The target was an ABM domain-containing protein from Micrococcales.

Target sequence: MSIVVVARLFPKPGRKADFLAALEAASPAIHAERGCELYAGHEAPDGSLVLIEKWATQADLDAHAVGEPVLAYRAAKAEFEERPPVVEALVPLGYGDATRGTV

Starting nanobody (VHH), numbered sequentially along the chain: QVQLVESGGGPVEAGGSLRLSCAASGRISDNFVMAWFRQAPGKEREFLSVLFWKSGFSSIADSVKGRFTMSRDPAKITVYLQMNGLKPEDTAVYYCAATAGGYGINFRGPETYDDWGQGTQVTVSS

Modelled complex:
């Protein structure tokens, strides 16, 4: 069963470009992790960022949560982060057709 | 809250082995995460390993990789730390810790964990 993660990220005022650079630099290694099906950043209207992730299994997400790629990313963004992210791991409902009912 | 009870510490000669146990009881969530830390005299608590209860996935710190392994017994809500090739520098109080999980947090940091055991002393003689 795949796991969807939604994370709200909070760059410091005036440091969003630096935060985005850290996220961009980390993305290839994270995309290469086992079970990574989606790891996609988005800008929200209030200046925060929303990261939407999909992992093939719970074990894949857990491995990511303690893996070197995310540790490197956290170290790289730390200076530019205003407050801790808000992160939720979600189980898809999967209603309707597979294309429109899943992420 | 989760109650944690460590056991299995004690004196051991260099090169020897010990297996530590940590039994958990109380309110256990689906996102339950357990970890081992140690604290040598005059040092800060050092992260050793973490286990995600739901998946069974575990990870071990590079400093002890190849010598220490973490495992669990799902029937007893118990985790283990198997320590082989012990050295005098492994002398420390070993702590079991737990949290109700969450992502985007630092599982290597002691501040992440809500519940802690009393600790068990491991003393490795030369």
């Amino acid at each position: 069963m795949s796991i969807v993660v939604v994370a709200r990220l909070f760059p410091k005022p005036g440091r969003k470009a630096d935060f985005l650079a850290a996220l961009e630099a980390a993305s290839p290694a994270i995309h290469a992790e086992r079970g990574c099906e989606l790891y996609a950043g988005h800008e929200a209207p209030d200046g925060s960022l929303v990261l939407i992730e999909k992992w093939a299994t719970q074990a894949d997400l857990d491995a990511h949560a303690v893996g070197e790629p995310v540790l490197a990313y956290r170290a790289a963004k730390a200076e530019f982060e205003e407050r801790p992210p808000v992160v939720e791991a979600l189980v898809p409902l999967g209603y309707g057709d597979a294309t429109r009912g899943t992420v | 809250q989760v109650q944690l009870v460590e056991s299995g510490g004690g004196p051991v000669e260099a090169g020897g082995s010990l297996r530590l146990s940590c039994a958990a009881s109380g309110r256990i969530s689906d996102n339950f995460v357990m970890a081992w830390f140690r604290q040598a005299p005059g040092k800060e608590r050092e992260f050793l390993s973490v286990l995600f209860w739901k998946s069974g996935f575990s990870s071990i710190a590079d400093s002890v990789k190849g010598r220490f392994t973490m495992s669990r017994d799902p029937a007893k809500i118990t985790v283990y730390l198997q320590m082989n090739g012990l050295k005098p520098e492994d002398t420390a109080v070993y702590y079991c810790a737990a949290t109700a999980g969450g992502y985007g947090i630092n599982f290597r940091g002691p501040e992440t964990y809500d519940d802690w055991g009393q600790g068990t002393q491991v003393t490795v003689s030369s």

All structures and binding effects below were predicted by a model, and experiments might tell a different story.

## Step 1: F57L and S59L

F57L and S59L, both in the nanobody's CDR2, were together predicted to destabilize the complex severely. Phe57 had packed against Asp62 and Ala63 on a target helix, while Ser59 only grazed the target's Val66. The variant could not be placed reliably, so its new contacts were unknown. Trading a flat ring for a branched chain may have spoiled the fit, as may adding bulk at 59. The starting design remained the current lead.

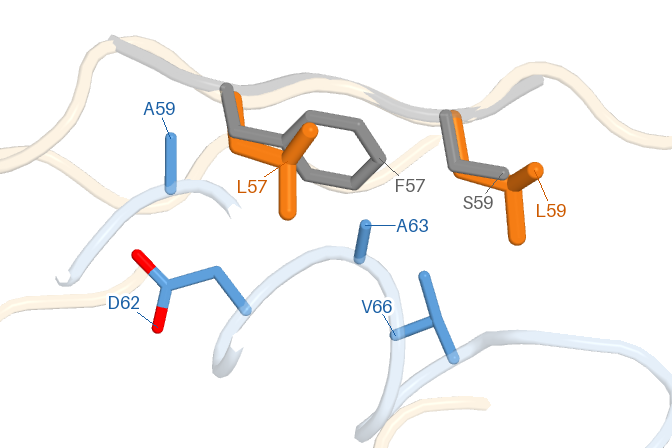
F57L and S59L overlaid on the earlier pose near target Ala59, Asp62, Ala63 and Val66, with old side chains gray, new ones orange and target residues blue. Dashes in these pictures mark polar contacts in a single prediction; the discussion ignores those that don't recur across predictions.

## Step 2: S55T

Predicted affinity fell sharply with S55T. In CDR2, Ser55 had hydrogen-bonded to the target's Asp62 and rested against its Gln58 and Ala59. Threonine kept the bond and the Gln58 contact but lost Ala59, and over in CDR3 the binder's Tyr103 lost its packing on target Val87. The extra methyl group may have nudged the nanobody out of a close fit. Keeping the hydroxyl was not enough, and the mutation was dropped.

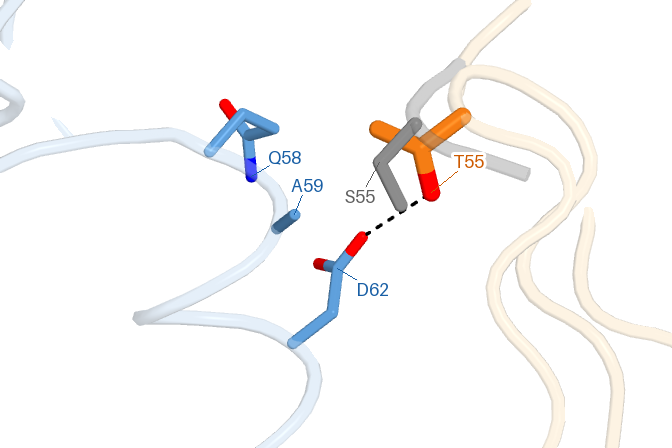
S55T beside target Gln58, Ala59 and Asp62.

## Step 3: F57Q

F57Q was far inferior to the current lead by the score. It replaced the ring lying on the target's Asp62 and Ala63 with a flexible, polar amide, and no trustworthy binding mode emerged. Alanine offers only a methyl group to pack against, so a plausible reading was that this patch preferred a nonpolar partner. Phe57 stayed.

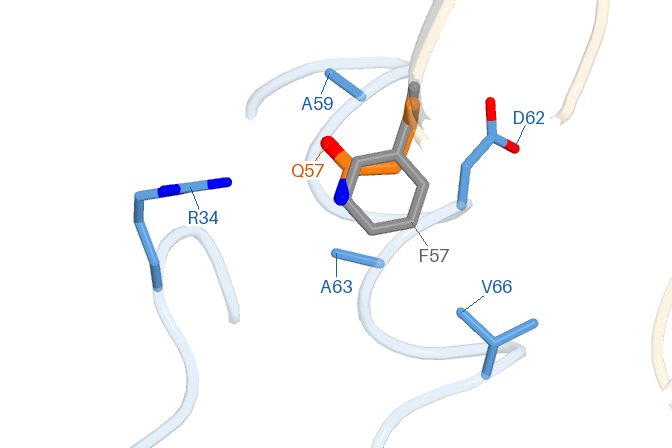
F57Q with target Arg34, Ala59, Asp62, Ala63 and Val66.

## Step 4: K54R and G104A

Combining K54R in CDR2 with G104A in CDR3 caused a large drop in predicted affinity. Both original residues had been marginal contacts, Lys54 brushing the target's Gln58 and Gly104 skimming its Arg74, Pro85 and Val87. The variant's placement was uncertain, and those light contacts did not explain the loss. Glycine can allow tight turns and close approaches that alanine cannot, but the arginine could not be excluded as the cause. Neither was kept.

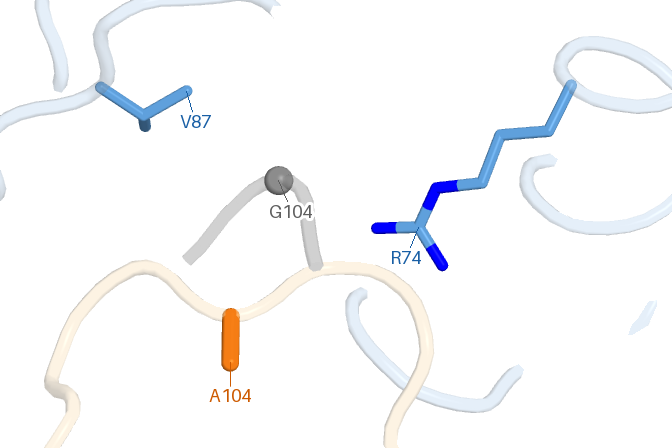
G104A overlaid on the earlier pose, near target Arg74 and Val87.

## Step 5: Y103I and F107W

The CDR3 pair Y103I and F107W was predicted to be strongly destabilizing. Tyr103 had been the binder's most extensively connected residue. It hydrogen-bonded to target Gln58 and Asp62 and packed against both the helix (Leu61, Ala65) and a strand (Val87, Ala89). Isoleucine has neither that reach nor a hydroxyl. Meanwhile, tryptophan added bulk where Phe107 had lain on the target's Ala65 and Val66.

No dependable pose was obtained and the pair was discarded. Losing the tyrosine seemed the likelier cause, though this step could not separate the two.

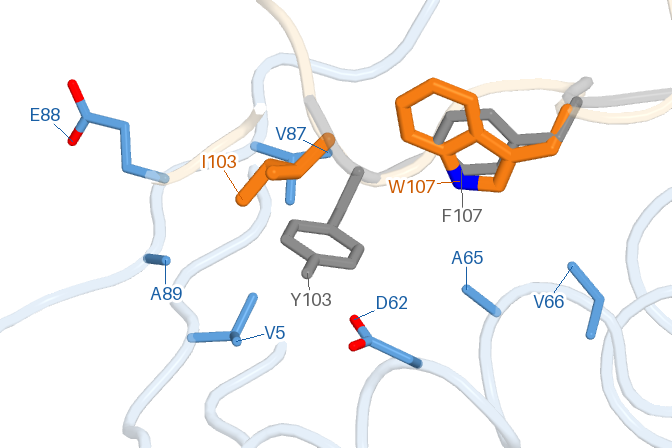
Y103I and F107W among target Val5, Asp62, Ala65, Val66, Val87, Glu88 and Ala89.

## Step 6: F52K

With F52K alone, predicted affinity fell steeply. Phe52, in CDR2, had covered the target's Asp62 and Val66, which lie a helical turn apart. Lysine might in principle pair with the aspartate, but the model found no convincing arrangement of the complex. A thin, charged chain was probably a poor substitute for a broad nonpolar face against valine, and the current lead was unchanged.

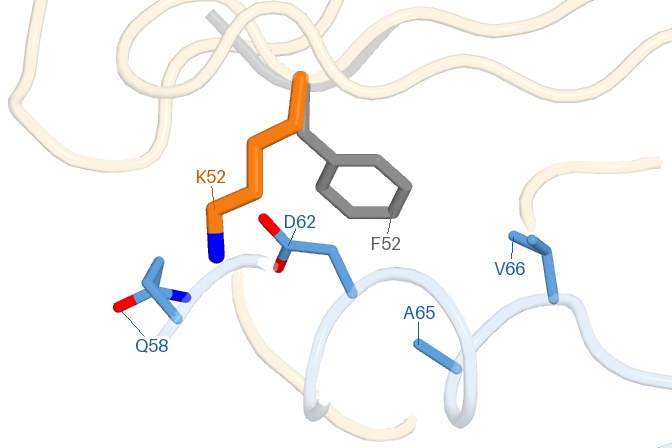
F52K overlaid on the earlier pose, near target Gln58, Asp62, Ala65 and Val66.

## Step 7: F52H

By the score, F52H was much inferior to the current lead. Histidine preserved a flat aromatic ring at the position facing target Asp62 and Val66, but a smaller and more polar one. Again the binding geometry was unresolved. This suggested that aromaticity alone was insufficient, and that phenylalanine's size or hydrophobicity mattered. The mutation was not retained.

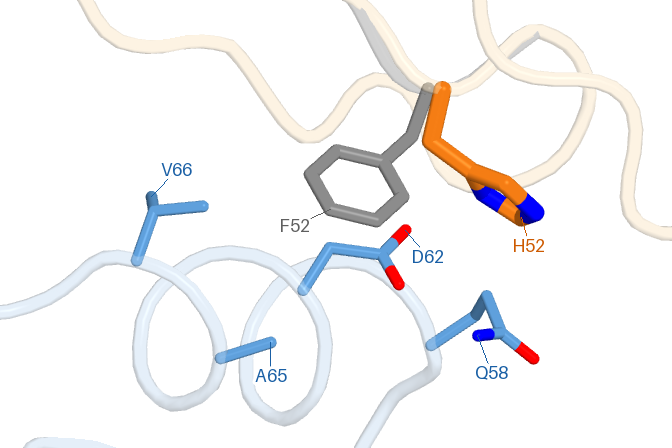
F52H overlaid on the earlier pose, beside target Gln58, Asp62, Ala65 and Val66.

## Step 8: F52S and I105R

F52S together with I105R was predicted to destabilize the complex greatly. Serine removed the ring that had packed on the target's Asp62 and Val66. In CDR3, Ile105 had made a backbone hydrogen bond to target Arg74, so an arginine there risked bringing like charges together. Neither new residue could be positioned with confidence. Given the previous two steps, losing Phe52 could have been enough by itself, and both mutations were set aside.

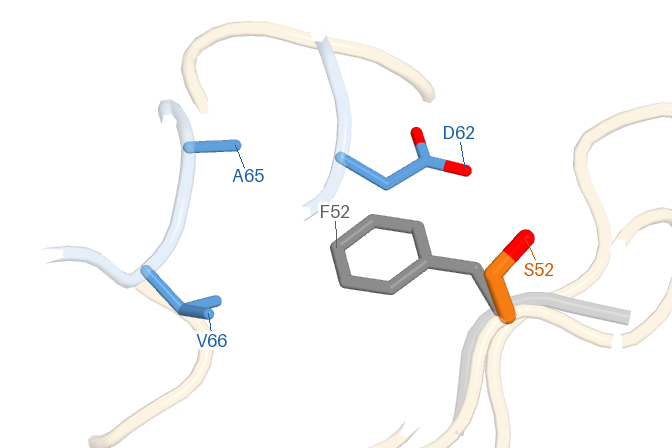
F52S overlaid on the earlier pose, near target Asp62, Ala65 and Val66.

## Step 9: F57W and Y103H

Predicted affinity was far lower after F57W and Y103H. Both swaps kept an aromatic side chain but changed its dimensions. Tryptophan was bulkier than the phenylalanine on target Asp62 and Ala63. Histidine was probably too short to reproduce tyrosine's bonds to target Gln58 and Asp62 while also packing on the nearby nonpolar residues. With no reliable structure for the variant, either explanation remained possible, and the current lead stood.

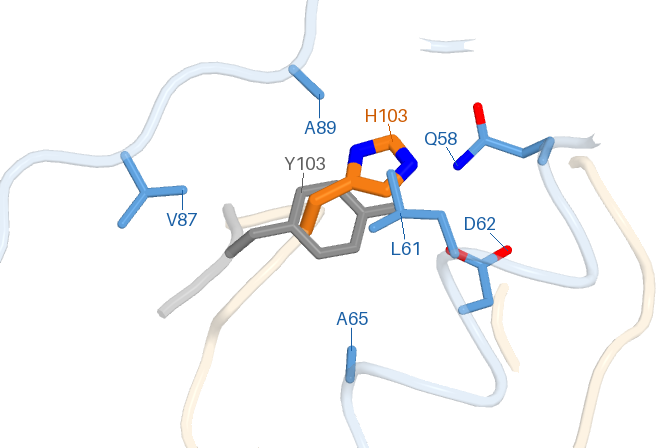
Y103H overlaid on the earlier pose, among target Gln58, Leu61, Asp62, Ala65, Val87 and Ala89.

## Step 10: F57R

F57R proved heavily inferior by the score. Arginine offered a positive charge where Phe57 had touched the target's Asp62 and Ala63, yet no credible pose supported a salt bridge. As with glutamine, a long polar chain seemed ill suited to this spot. The aspartate already had hydrogen-bond partners in the binder's Ser55 and Tyr103, which may have limited the value of another. The arginine was dropped.

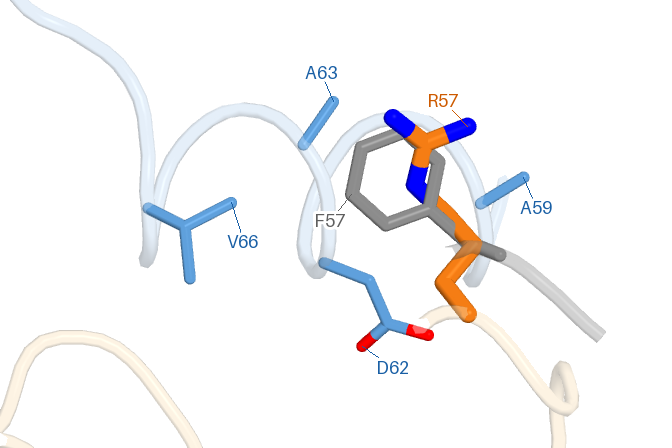
F57R beside target Ala59, Asp62, Ala63 and Val66.

## Step 11: I105V

Predicted affinity rose with I105V. The backbone hydrogen bond from this CDR3 position to target Arg74 was present both before and after, as one might expect for an interaction that does not use the binder's side chain. Valine is still nonpolar and beta-branched, just one carbon smaller. The contacts did not explain the gain, although the smaller residue may have sat more comfortably in the loop. This variant became the current lead.

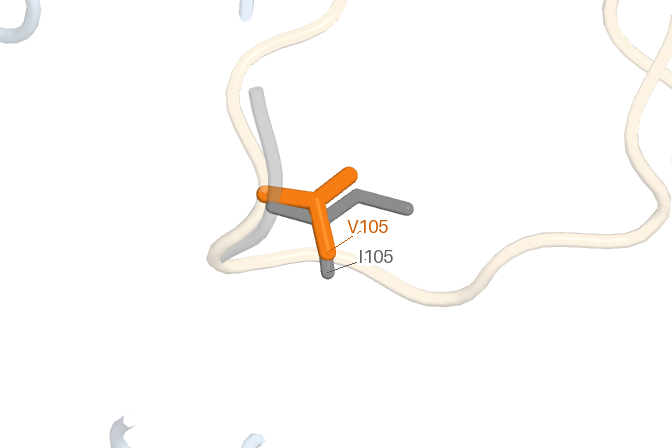
I105V, with no target residue close enough to be drawn.

## Step 12: F52N and G104L

On the Val105 background, F52N plus G104L was predicted to destabilize the complex markedly. Asparagine put a small polar group in place of the ring on target Asp62 and Val66. Leucine added a sizeable side chain where glycine had passed lightly by the target's Arg74, Pro85 and Val87. The model could not settle on a pose. Lost packing at 52 fitted the earlier results, while crowding at 104 remained a guess. Neither mutation went forward.

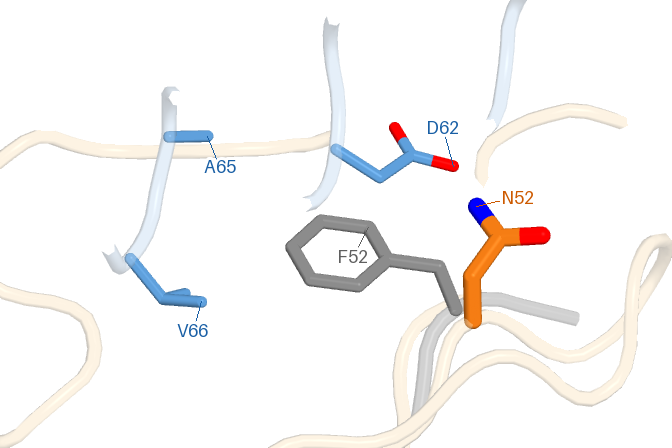
F52N overlaid on the earlier pose, next to target Asp62, Ala65 and Val66.

## Step 13: S55A and Y103I

The variant carrying S55A and Y103I was inferior by the score, and by a wide margin. Ser55 and Tyr103 had both hydrogen-bonded to the target's Asp62, and the tyrosine also to its Gln58. The replacements removed both hydroxyls, leaving no well-defined complex. Covering a carboxylate without supplying donors is usually costly, which may have compounded the loss of tyrosine's packing. The current lead kept both residues.

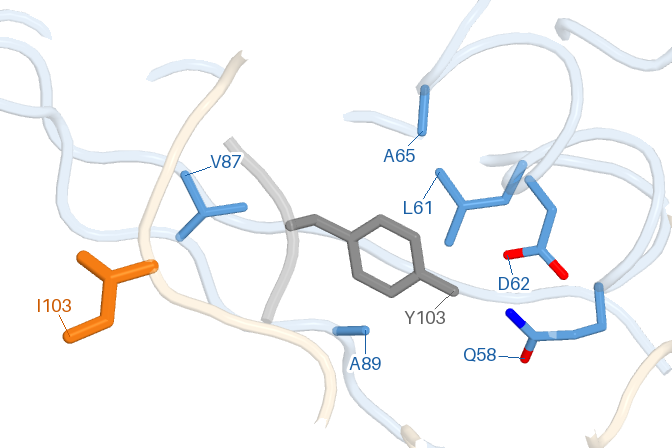
Y103I overlaid on the earlier pose, with target Gln58, Leu61, Asp62, Ala65, Val87 and Ala89.

## Step 14: F52Y and F57W

A large fall in predicted affinity followed F52Y and F57W. These enlarged both CDR2 rings on the target helix, the one at 52 over Asp62 and Val66 and the one at 57 over Asp62 and Ala63. The resulting pose was too uncertain to interpret. There may have been little spare room, but since Trp57 had also appeared in step 9, this said little about Tyr52 alone. Both were discarded.

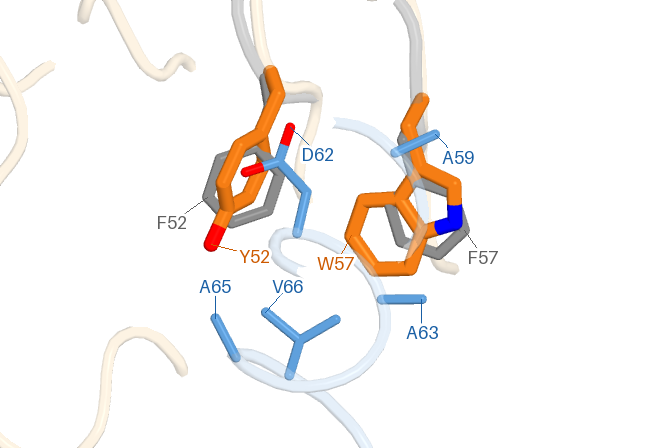
F52Y and F57W overlaid on the earlier pose, along target Ala59, Asp62, Ala63, Ala65 and Val66.

## Step 15: S55W and F107R

S55W with F107R was predicted to destabilize the complex substantially. Tryptophan replaced the small serine that had fitted against target Gln58 and Ala59 and bonded to Asp62. Arginine replaced the ring on the target's Ala65 and Val66. No reliable placement was found, and the pair was not adopted. Since even threonine had been poorly tolerated at 55, the much larger tryptophan was a natural suspect.

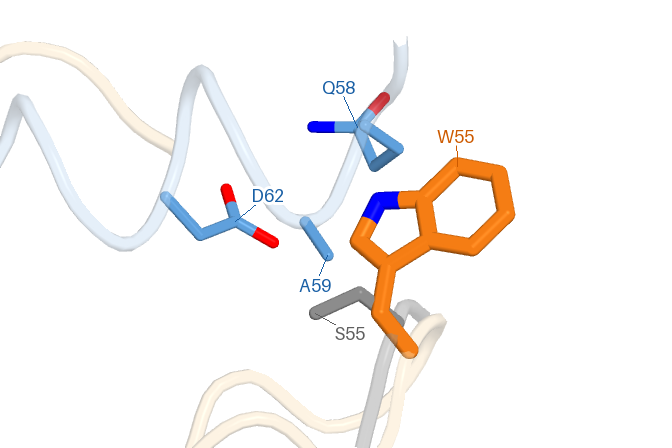
S55W overlaid on the earlier pose, near target Gln58, Ala59 and Asp62.

## Step 16: F57V and N106D

F57V and N106D together were superior to the current lead by the score. Val57 kept phenylalanine's contacts with target Asp62 and Ala63 and added Ala59. In CDR3, Asp106 only brushed the target's Leu71 and Arg74, just as asparagine had. The surrounding interface also shifted. The binder's Ser59 now packed on target Val66, while its Val50 lost that contact, its Lys54 left target Gln58, and its Phe107 left target Ala65.

Position 57 evidently did not need a ring. A compact, beta-branched side chain may have nestled against the two alanines better than the longer ones tried earlier. Asp106 might also have been attracted to Arg74, though no salt bridge was seen. The credit could not be divided, and both mutations entered the current lead.

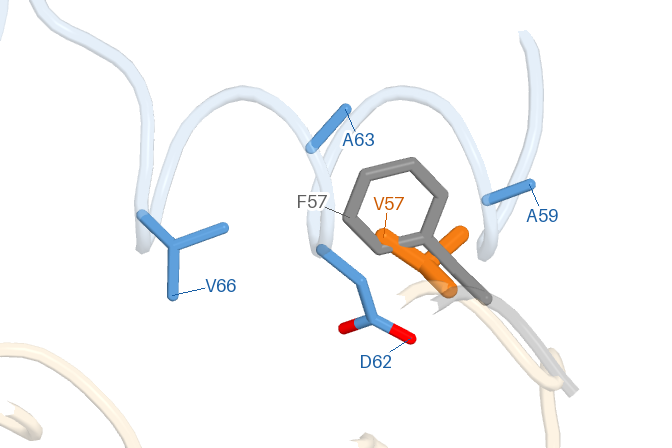
F57V beside target Ala59, Asp62, Ala63 and Val66.

## Step 17: Y103K and F107Y

Predicted affinity fell with Y103K and F107Y. Lys103 made only a glancing contact with target Val87, giving up tyrosine's hydrogen bonds to Gln58 and Asp62 and its packing on Leu61, Ala65 and Ala89. Tyr107 no longer packed on the target's Val66 and merely grazed its Ala65. Most of the lost interactions belonged to position 103, making it the more probable cause, although neither mutation was isolated. The current lead was retained.

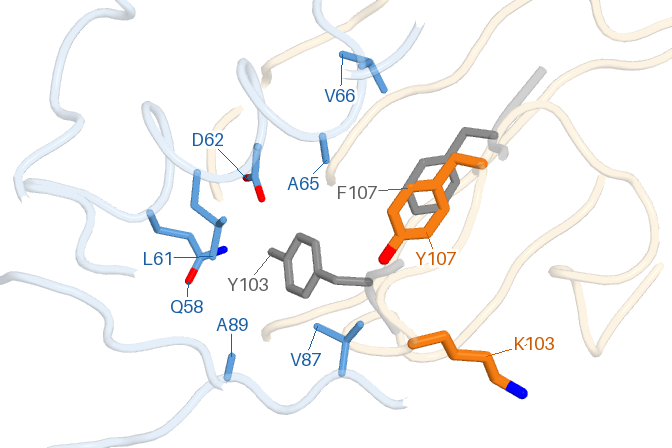
Y103K and F107Y with target Gln58, Leu61, Asp62, Ala65, Val66, Val87 and Ala89.

## Step 18: F107R

F107R on its own left predicted affinity essentially unchanged. Phe107 had packed on target Val66, whereas arginine made no persistent contact with the target. The ring therefore seemed dispensable in this background, perhaps because the binder's Phe52 and Ser59 also covered that valine. This strengthened the suspicion against S55W in step 15, though that step had used an earlier lead. With nothing gained, Phe107 stayed.

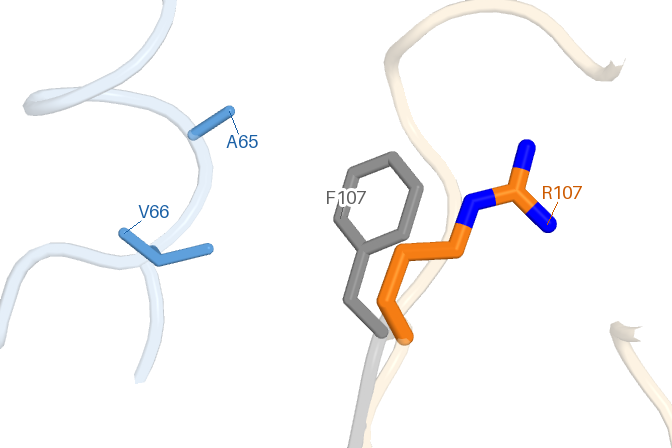
F107R near target Ala65 and Val66.

## Step 19: G101L and G109L

The CDR3 mutations G101L and G109L were jointly predicted to stabilize the complex. Neither glycine had made lasting contact with the target. Leu101 now lightly touched its Gln58 and Asp62, Leu109 remained out of contact, and the binder's Phe52 gained packing on target Ala65.

Such modest changes did not fully explain the gain. Replacing glycines restricts backbone freedom, so the leucines may have steadied the loop or supported neighboring side chains. Their separate effects were unknown, and both were carried into the current lead.

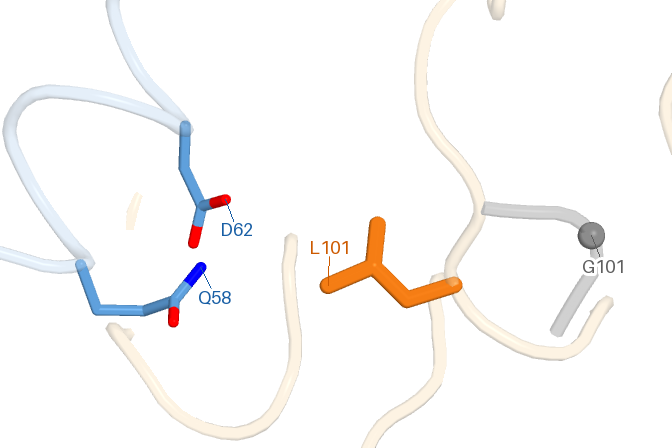
G101L near target Gln58 and Asp62, with the old binder overlaid on the new pose.

## The final design and what the target favored

The best design overall carried F57V, G101L, I105V, N106D and G109L. It was far superior to the starting nanobody by the score, and its interface was predicted with confidence.

Final sequence: QVQLVESGGGPVEAGGSLRLSCAASGRISDNFVMAWFRQAPGKEREFLSVLFWKSGVSSIADSVKGRFTMSRDPAKITVYLQMNGLKPEDTAVYYCAATALGYGVDFRLPETYDDWGQGTQVTVSS

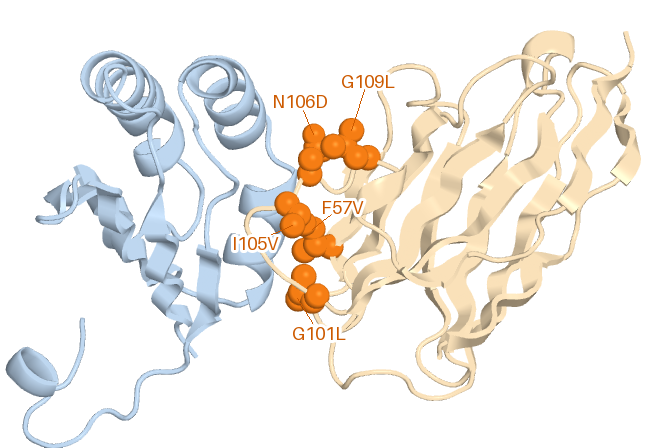
The final complex, with the target pale blue, the binder pale orange and side chains that differ from the start shown as orange spheres.

The predictions favored a close fit along the target helix from Gln58 to Val66, centered on Asp62. The binder's Tyr103 suited this surface by combining hydrogen bonds to Gln58 and Asp62 with packing that reached across to strand residues Val87 and Ala89, although it was only ever changed in pairs. Binder position 55 favored a small hydroxyl directed at Asp62, and position 52 favored phenylalanine over Asp62, Ala65 and Val66. At 57, compact valine fitted against target Ala59, Asp62 and Ala63 when accompanied by Asp106.

Around that core, the binder's Ser59 packed on target Val66 and its Arg108 on target Leu71. Valine was preferred to isoleucine at 105, keeping the backbone bond to target Arg74. Position 107 tolerated losing its ring, and paired leucines were favored over glycines at 101 and 109.

The predictions argued against polar or charged replacements at binder positions 52 and 57, extra bulk at 55, and giving up Tyr103. Gly104 was safest left alone, though the evidence came only from paired mutations. Above all, they favored meeting the target's Asp62 with well-placed hydroxyls and snug nonpolar packing, since no positive charge introduced beside it raised predicted affinity.